# A minibinder on an aromatic patch of an Enterococcus regulator

The surface covered by this binder lay near the N-terminus of a post-transcriptional regulator from Enterococcus, where tryptophans and a tyrosine formed an aromatic patch bordered by positively charged side chains. The binder, a 77-residue miniprotein, met it with its second and third helices. All structures and changes in binding described here were predicted by computation, and none was measured.

The target sequence, possibly one domain of the protein: MKWWEKWYFGKSLRQKLSEFHGAGYEHVTIAELWEYCQWLWSKKKVQKKSEQRQLLQQVTPYDFFDYQQIQIRTHQESLQEMEDFSDLF

The starting binder: PSQKEIAKEALKFIEETGKFAQRNYSNVDDVFAYFDKKREELLRFFEELGVSEEVRRELLRELLNALKAVIIAIENN

Predicted starting complex, target first:
Amino acid sequence: MKWWEKWYFGKSLRQKLSEFHGAGYEHVTIAELWEYCQWLWSKKKVQKKSEQRQLLQQVTPYDFFDYQQIQIRTHQESLQEMEDFSDLF
Amino acid sequence: PSQKEIAKEALKFIEETGKFAQRNYSNVDDVFAYFDKKREELLRFFEELGVSEEVRRELLRELLNALKAVIIAIENN
């Protein structure tokens, strides 16, 4: 995660993560959420950063966990991204 | 040169970076890419001149503040 991404998306990521935790999904991490967001933006071909932030606001636990199930069946990539996110917070 | 004089030159570089970006780019992606490049130039400057860790942190904070100002201006337009 680049230094300007930490600033530009950070508040929205923390707010969404808090929403997940408040809904009972307390084991979701910022790294997992960031990975999902990048996949979602690529899938929907959303390139504008402001639109990416708006789409992040619409992220739901159901769609997130559907993504997670697909990733578990195909690959284990989340551990490398956890190391990259160690300096965010 | 002293740490104070080095900081003055770096602050001028940061100010010029912000002004250039505001004049030349109308979308945030171009601004982010430009500032990422300028950050790398600033980091090399720090290494070449032996800038103290305290001064580096302050100057990187100022670079982020310049970036914020440009992005806010674009998004409020």

On the target, the patch consisted of W3, in a loop, and W4, W7 and Y8, on the helix that followed. K2 stood at one edge, with K48, K49 and R53 along another. Each round altered the current lead, meaning the best design up to that point, and was judged against it.

## The aromatic patch and the binder's periphery

Round 1 made the substitution F32→W in the binder's second helix, and computed binding went down. The phenylalanine had rested against target W4, Y8 and K49, linking the aromatic patch to its basic border. The tryptophan variant could not be placed reliably on the target, so its contacts were unknown. A double ring may have been too bulky for this space. F32 stayed.

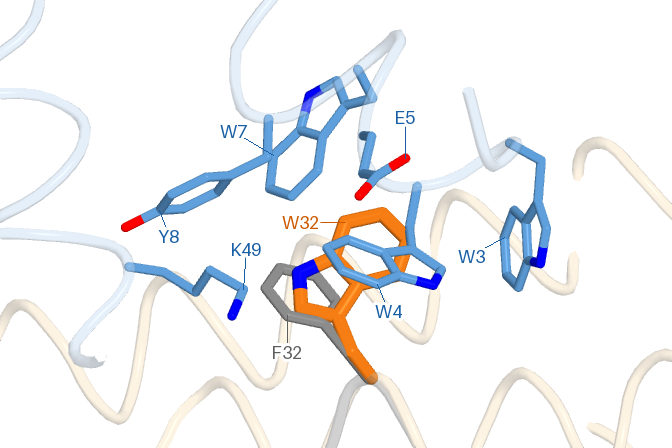
F32→W near target W3, W4, W7, Y8 and K49, with the old side chain in gray, the new one in orange and target residues in blue. These views use one predicted model apiece and draw its polar contacts as dashes; the text counts only contacts that most of the models share.

In round 2, E47→D, farther along the same helix, gave a better predicted binder. The substitution kept the negative charge and shortened the side chain by a methylene group, and neither residue touched the target consistently. Elsewhere, binder D29 came to lie against target K48, and binder L64 against target W4. The effect may have been indirect, but the contacts did not reveal how it arose. This variant became the current lead.

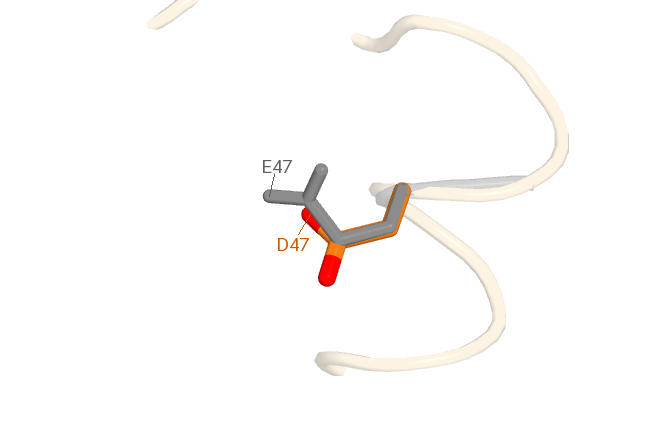
E47→D on the binder, with no target residue near enough to be drawn.

## The lysine pair, the tryptophans and a binder loop

D29→M, in the second helix, brought a large predicted loss in round 3. The aspartate had nestled against target K48 and K49, forming a salt bridge with the K49 side chain and a hydrogen bond to its backbone. With methionine, no dependable arrangement of the complex emerged. An uncharged thioether cannot reproduce the polar interactions of a carboxylate, which probably accounted for the loss, and the lead kept D29.

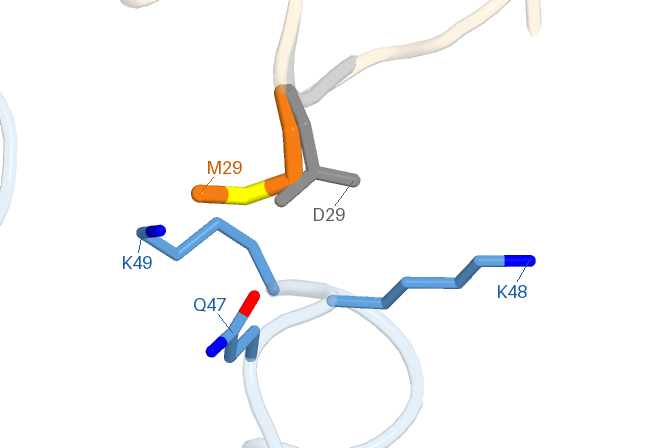
D29→M beside target Q47, K48 and K49.

Round 4 introduced L64→V in the third helix, and computed binding fell sharply. In the current lead, the leucine lay against target W3 and W4, whereas the position of the valine variant on the target was uncertain. Valine is also hydrophobic, but it is shorter, branches next to the backbone and is less at home in a helix. Lost reach or a less stable helix could have been responsible. The substitution was dropped.

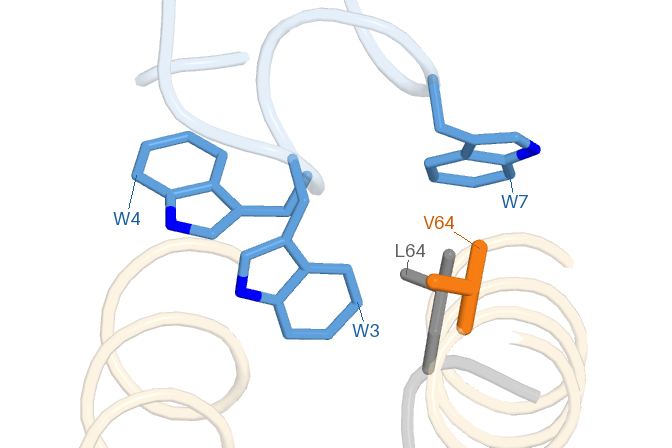
L64→V with target W3, W4 and W7.

The substitution in round 5, R39→V in the second helix, was predicted to be severely damaging. The arginine had lain alongside target W3, and the variant had no trustworthy binding geometry. Although a positive residue might seem ill suited to a basic target, arginine offers an indole ring a long aliphatic stem and a flat, charged end. Valine presumably could not cover the ring in the same way, and R39 was retained.

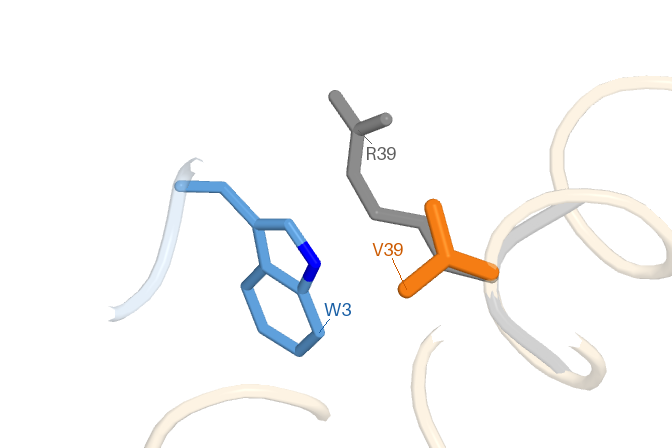
R39→V next to target W3.

With V51→A, in the loop between the binder's second and third helices, computed binding went up in round 6. Neither valine nor alanine made lasting contact with the target. The only difference at the interface was that binder D29 lost its close packing with target K49, while keeping the salt bridge and backbone hydrogen bond. The contacts therefore did not explain the gain. A51 joined D47 in the current lead.

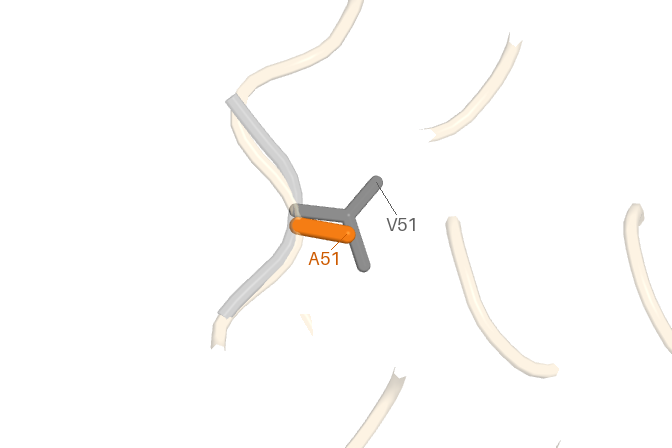
V51→A on the binder, with no target residue within drawing distance.

Round 7 combined D29→E/I71→K and produced a much poorer predicted binder. D29 had engaged target K48 and K49, while I71, in the third helix, had covered target W7 and Y8. The new complex could not be modelled with confidence. Glutamate may have carried the charge too far out for the backbone hydrogen bond, and lysine brought a positive charge to an aromatic surface with a basic border. Their effects could not be separated, and both were discarded.

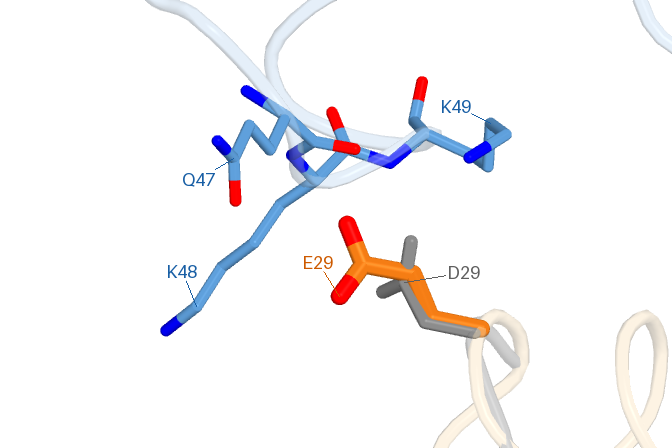
D29→E facing target Q47, K48 and K49.

In round 8, D29→Y sent computed binding steeply down. The aspartate's salt bridge and hydrogen bond with target K49 gave way to a complex too uncertain to interpret. Tyrosine can form hydrogen bonds, but it is neutral and far larger. Together with the methionine result, this suggested a need for a short acidic side chain, a reading that the paired glutamate substitution fitted but could not confirm. The lead was unchanged.

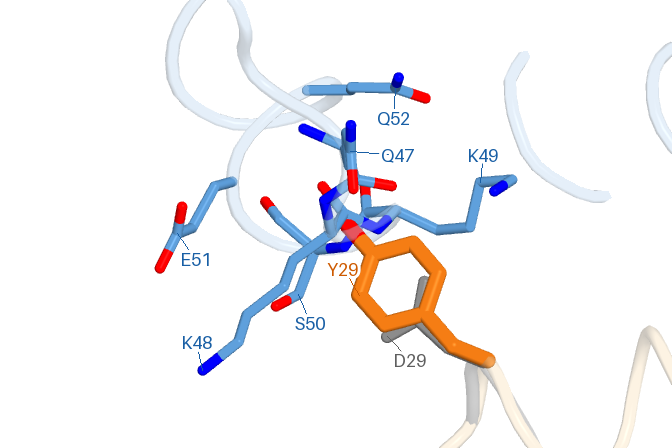
D29→Y alongside the target segment from Q47 to Q52.

## The binder's hydrophobic face

Round 9 tested L67→F in the third helix, at a large predicted loss. Leucine had touched target W3 and W4, whereas phenylalanine met W4 and W7. Binder F35 and L63 both lost contact with target W3, and binder D36 lost its hydrogen bond to it. New contacts, from binder V28 to target Y8 and K49 and from binder F35 to target W4, did not compensate. The larger ring appeared to disrupt the pocket around W3, and it was not kept.

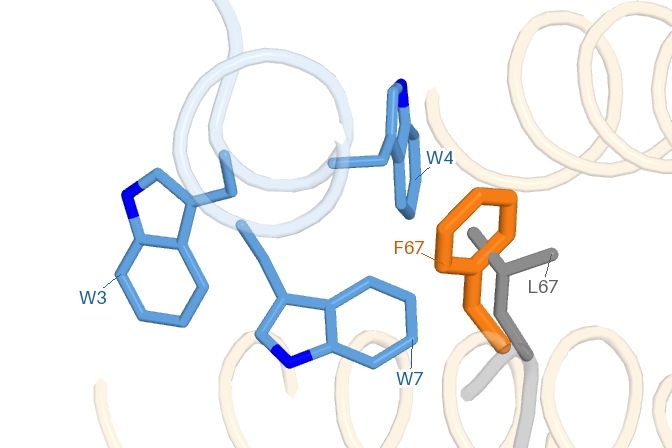
L67→F among target W3, W4 and W7.

L63→F, one helical turn away, was predicted to be damaging in round 10. The leucine had sat firmly against target W3, but the phenylalanine only grazed it, and neighbouring binder L64 lost its contact with target W4. A rigid, flat ring probably fitted this spot less well than a branched aliphatic chain, even with an aromatic partner on offer. L63 remained in the lead.

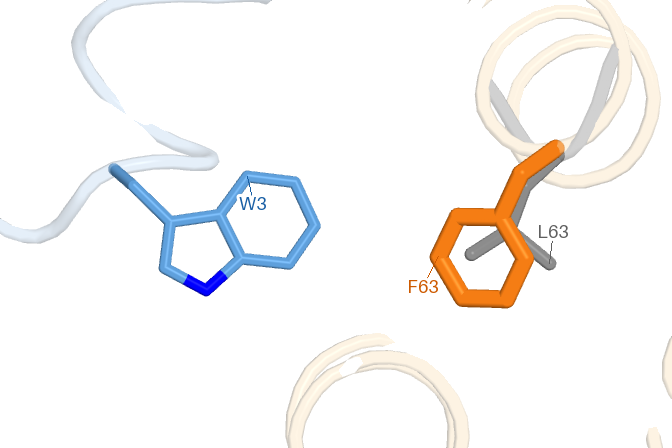
L63→F beside target W3.

Round 11 paired V28→W/F35→L in the second helix, and computed binding dropped markedly. V28 had only brushed target Y8 and K49, while F35 had formed part of the wall around target W3. No reliable placement was found for the variant. Added bulk at the edge, a missing ring beside W3, or both could have been the cause, and neither substitution was carried forward.

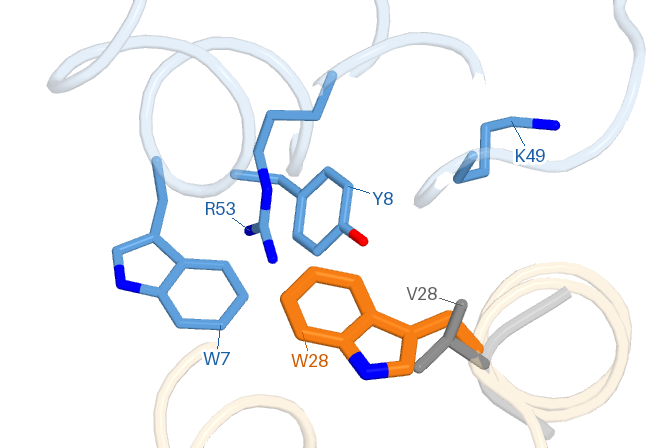
V28→W near target W7, Y8, K49 and R53.

## The charged border

In round 12, N27→D/I71→V was predicted to be advantageous. N27, in the loop before the second helix, had lacked a regular partner on the target, but the aspartate formed a salt bridge with target K48. Valine at position 71 preserved the isoleucine's contacts with target W7 and Y8, and binder D29 regained its packing against target K49. The new charge pair was a plausible source of the gain, although neither substitution was tested alone. Both entered the current lead.

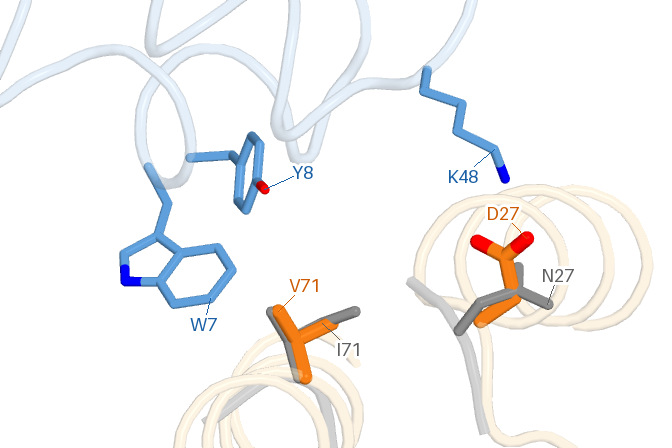
N27→D/I71→V with target W7, Y8 and K48.

D36→T, in the second helix, made a poorer predicted binder in round 13. The aspartate had formed a salt bridge with target K2 and hydrogen bonds to W3 and W4, at the start of the target's aromatic helix. Threonine made only glancing contact with these tryptophans. Its short, neutral side chain apparently supplied neither the charge nor the hydrogen-bonding reach of the carboxylate, and D36 stayed.

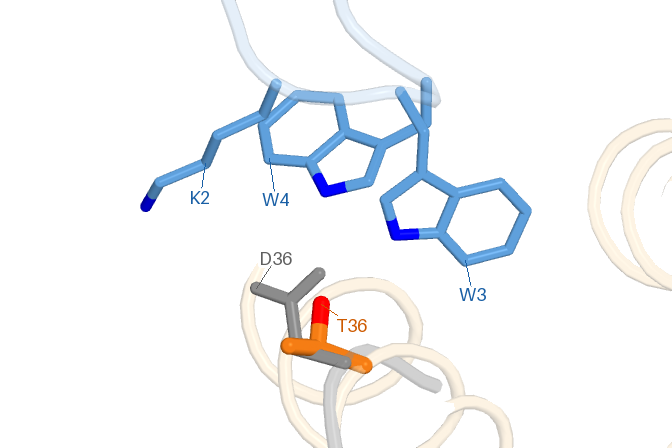
D36→T next to target K2, W3 and W4.

Round 14 made E75→A near the end of the third helix, and computed binding declined. The glutamate had leaned on target Y8, formed a hydrogen bond with it and paired with the charge of target R53. Alanine held no persistent contact with the target. The loss probably reflected the removal of a side chain long enough to engage both the tyrosine and the basic border. The lead kept E75.

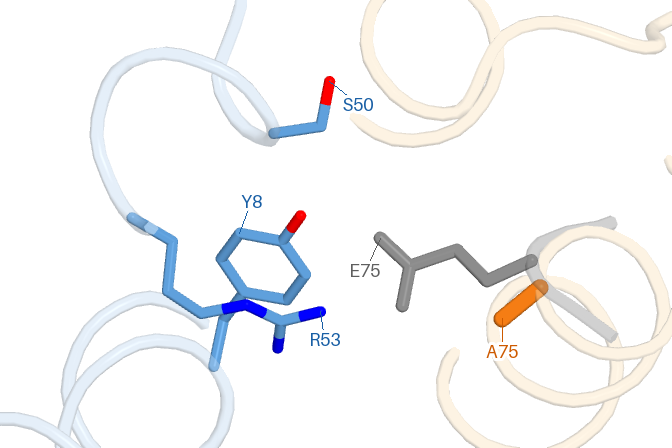
E75→A facing target Y8, S50 and R53.

In round 15, D36→Q resulted in a predicted loss. Unlike threonine, glutamine maintained the hydrogen bonds to target W3 and W4. The salt bridge with target K2 disappeared, however, as did the contact between binder L64 and target W4. Since both neutral replacements fared worse than aspartate, the negative charge seemed to matter beyond hydrogen bonding, though glutamine's extra length may also have counted. The variant was set aside.

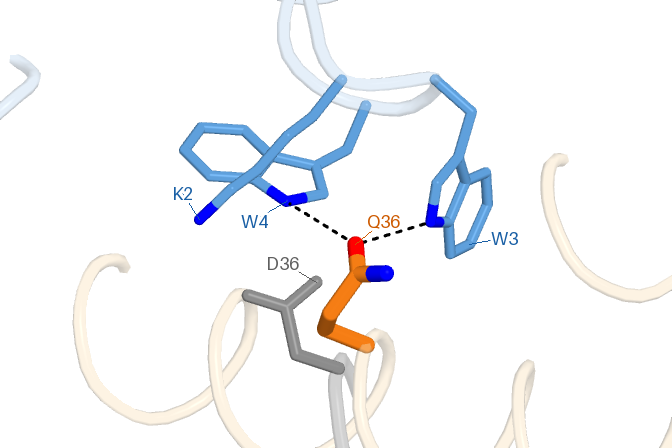
D36→Q with target K2, W3 and W4.

## Side chains around the indole rings

L64→Y was predicted to be strongly damaging in round 16. Leucine had contacted target W3 and W4, while tyrosine kept W3 and exchanged W4 for W7. That exchange alone did not readily explain so large an effect. As the smaller valine had also caused a large predicted loss, the position appeared to favor the particular size and shape of leucine, which was retained.

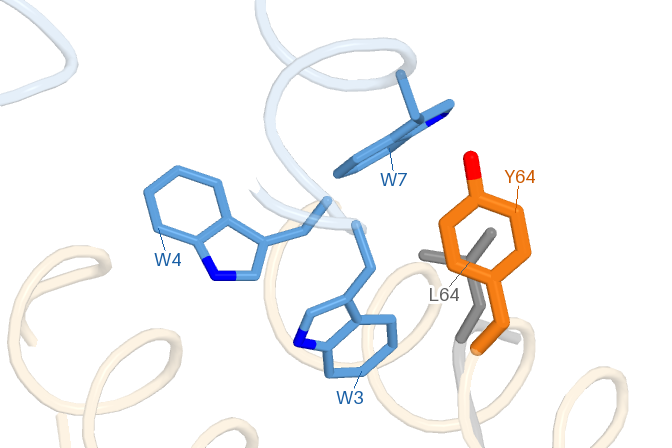
L64→Y among target W3, W4 and W7.

Round 17 examined F35→L by itself, and the variant was a far poorer predicted binder. The leucine still touched target W3 and also reached W4, and binder V28 gained contact with target Y8. Yet W3 lost its packing with binder L63 and L67 and its hydrogen bond with binder D36. The phenylalanine may thus have held W3 in position for its other partners. This substitution could have sufficed for the loss in round 11, leaving the effect of V28→W unresolved. F35 was kept.

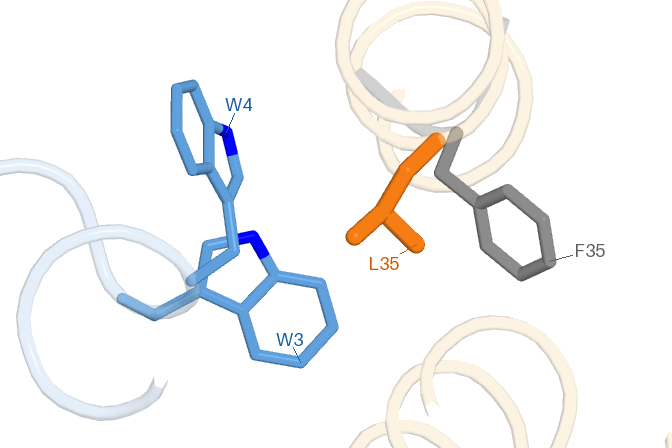
F35→L beside target W3 and W4.

With F32→V in round 18, computed binding went down. Phenylalanine had spanned target W4, Y8 and K49, but valine reached only W4, and a new contact between binder V28 and target Y8 did not make up the difference. Valine seemed too small for a site where tryptophan may have been too large. The lead again retained F32.

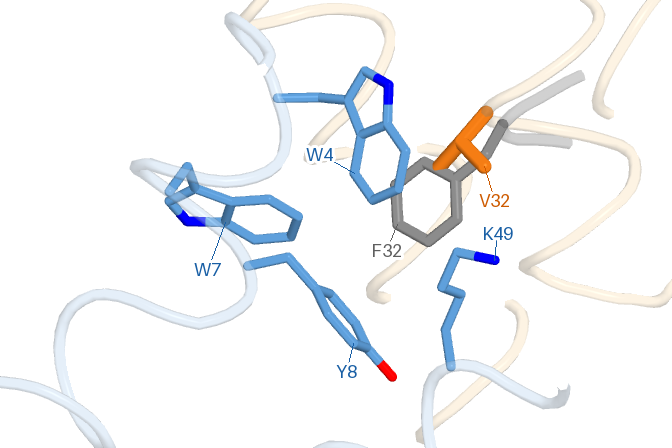
F32→V near target W4, W7, Y8 and K49.

Round 19 applied L67→F to the lead that now carried D27 and V71, and the predicted loss was again large. The side chain's partners shifted from target W3 and W4 to W4 and W7, and W3 lost its contact with binder F35 and its hydrogen bond with binder D36. Binder V28, F32 and F35 gained contacts with target Y8, E5 and W4, respectively. As in round 9, added contacts apparently could not offset a disturbed W3 pocket, and L67 stayed.

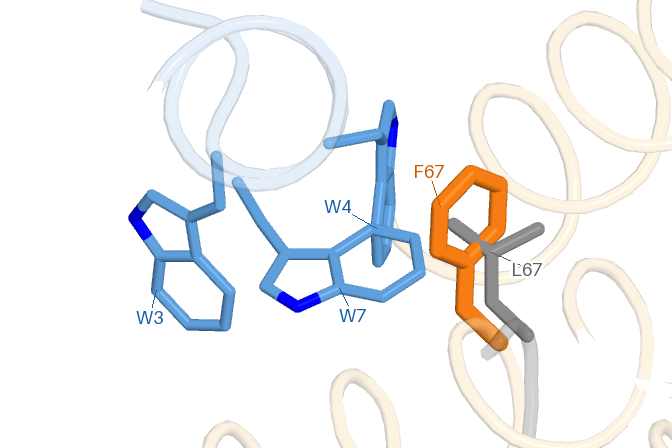
L67→F with target W3, W4 and W7.

## The interface as a whole

The best design was the lead from round 12, which carried N27→D/E47→D/V51→A/I71→V. It was a far better predicted binder than the starting design, and its interface was modelled with confidence.

Its sequence: PSQKEIAKEALKFIEETGKFAQRNYSDVDDVFAYFDKKREELLRFFDELGASEEVRRELLRELLNALKAVVIAIENN

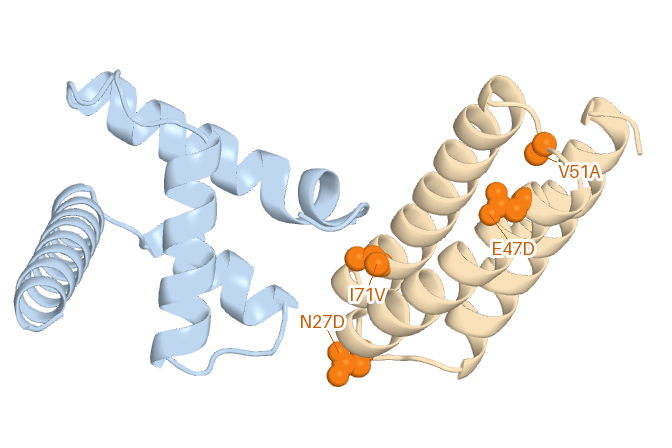
The whole final complex, with the target in pale blue, the binder in pale orange and the side chains that differ from the start as orange spheres.

The predictions favored a closely fitted pocket for target W3, built from binder F35, R39, L63, L64 and L67: an aromatic ring at 35, a long side chain at 39 and leucines along the third helix. Phenylalanine suited binder position 32, where it spanned target W4, Y8 and K49. Binder K68, V71 and I72 covered target W7, and either valine or isoleucine at 71 also reached Y8.

Around this core, the predictions favored acidic binder residues opposite the target's positive charges: D29 with K49, D36 with K2, E75 with R53 and, on the evidence of a paired substitution only, D27 with K48. Away from the interface, D47 and A51 were preferred for reasons the contacts left open.

The changes to avoid, by the same predictions, were neutralizing the acids at 29, 36 and 75, shrinking the side chains at 32, 35, 39 and 64, and enlarging those at 32, 63, 64 and 67. Although the target patch was aromatic, every replacement of an interface leucine with an aromatic residue lowered computed binding, which suggested that fit mattered more than added ring surface.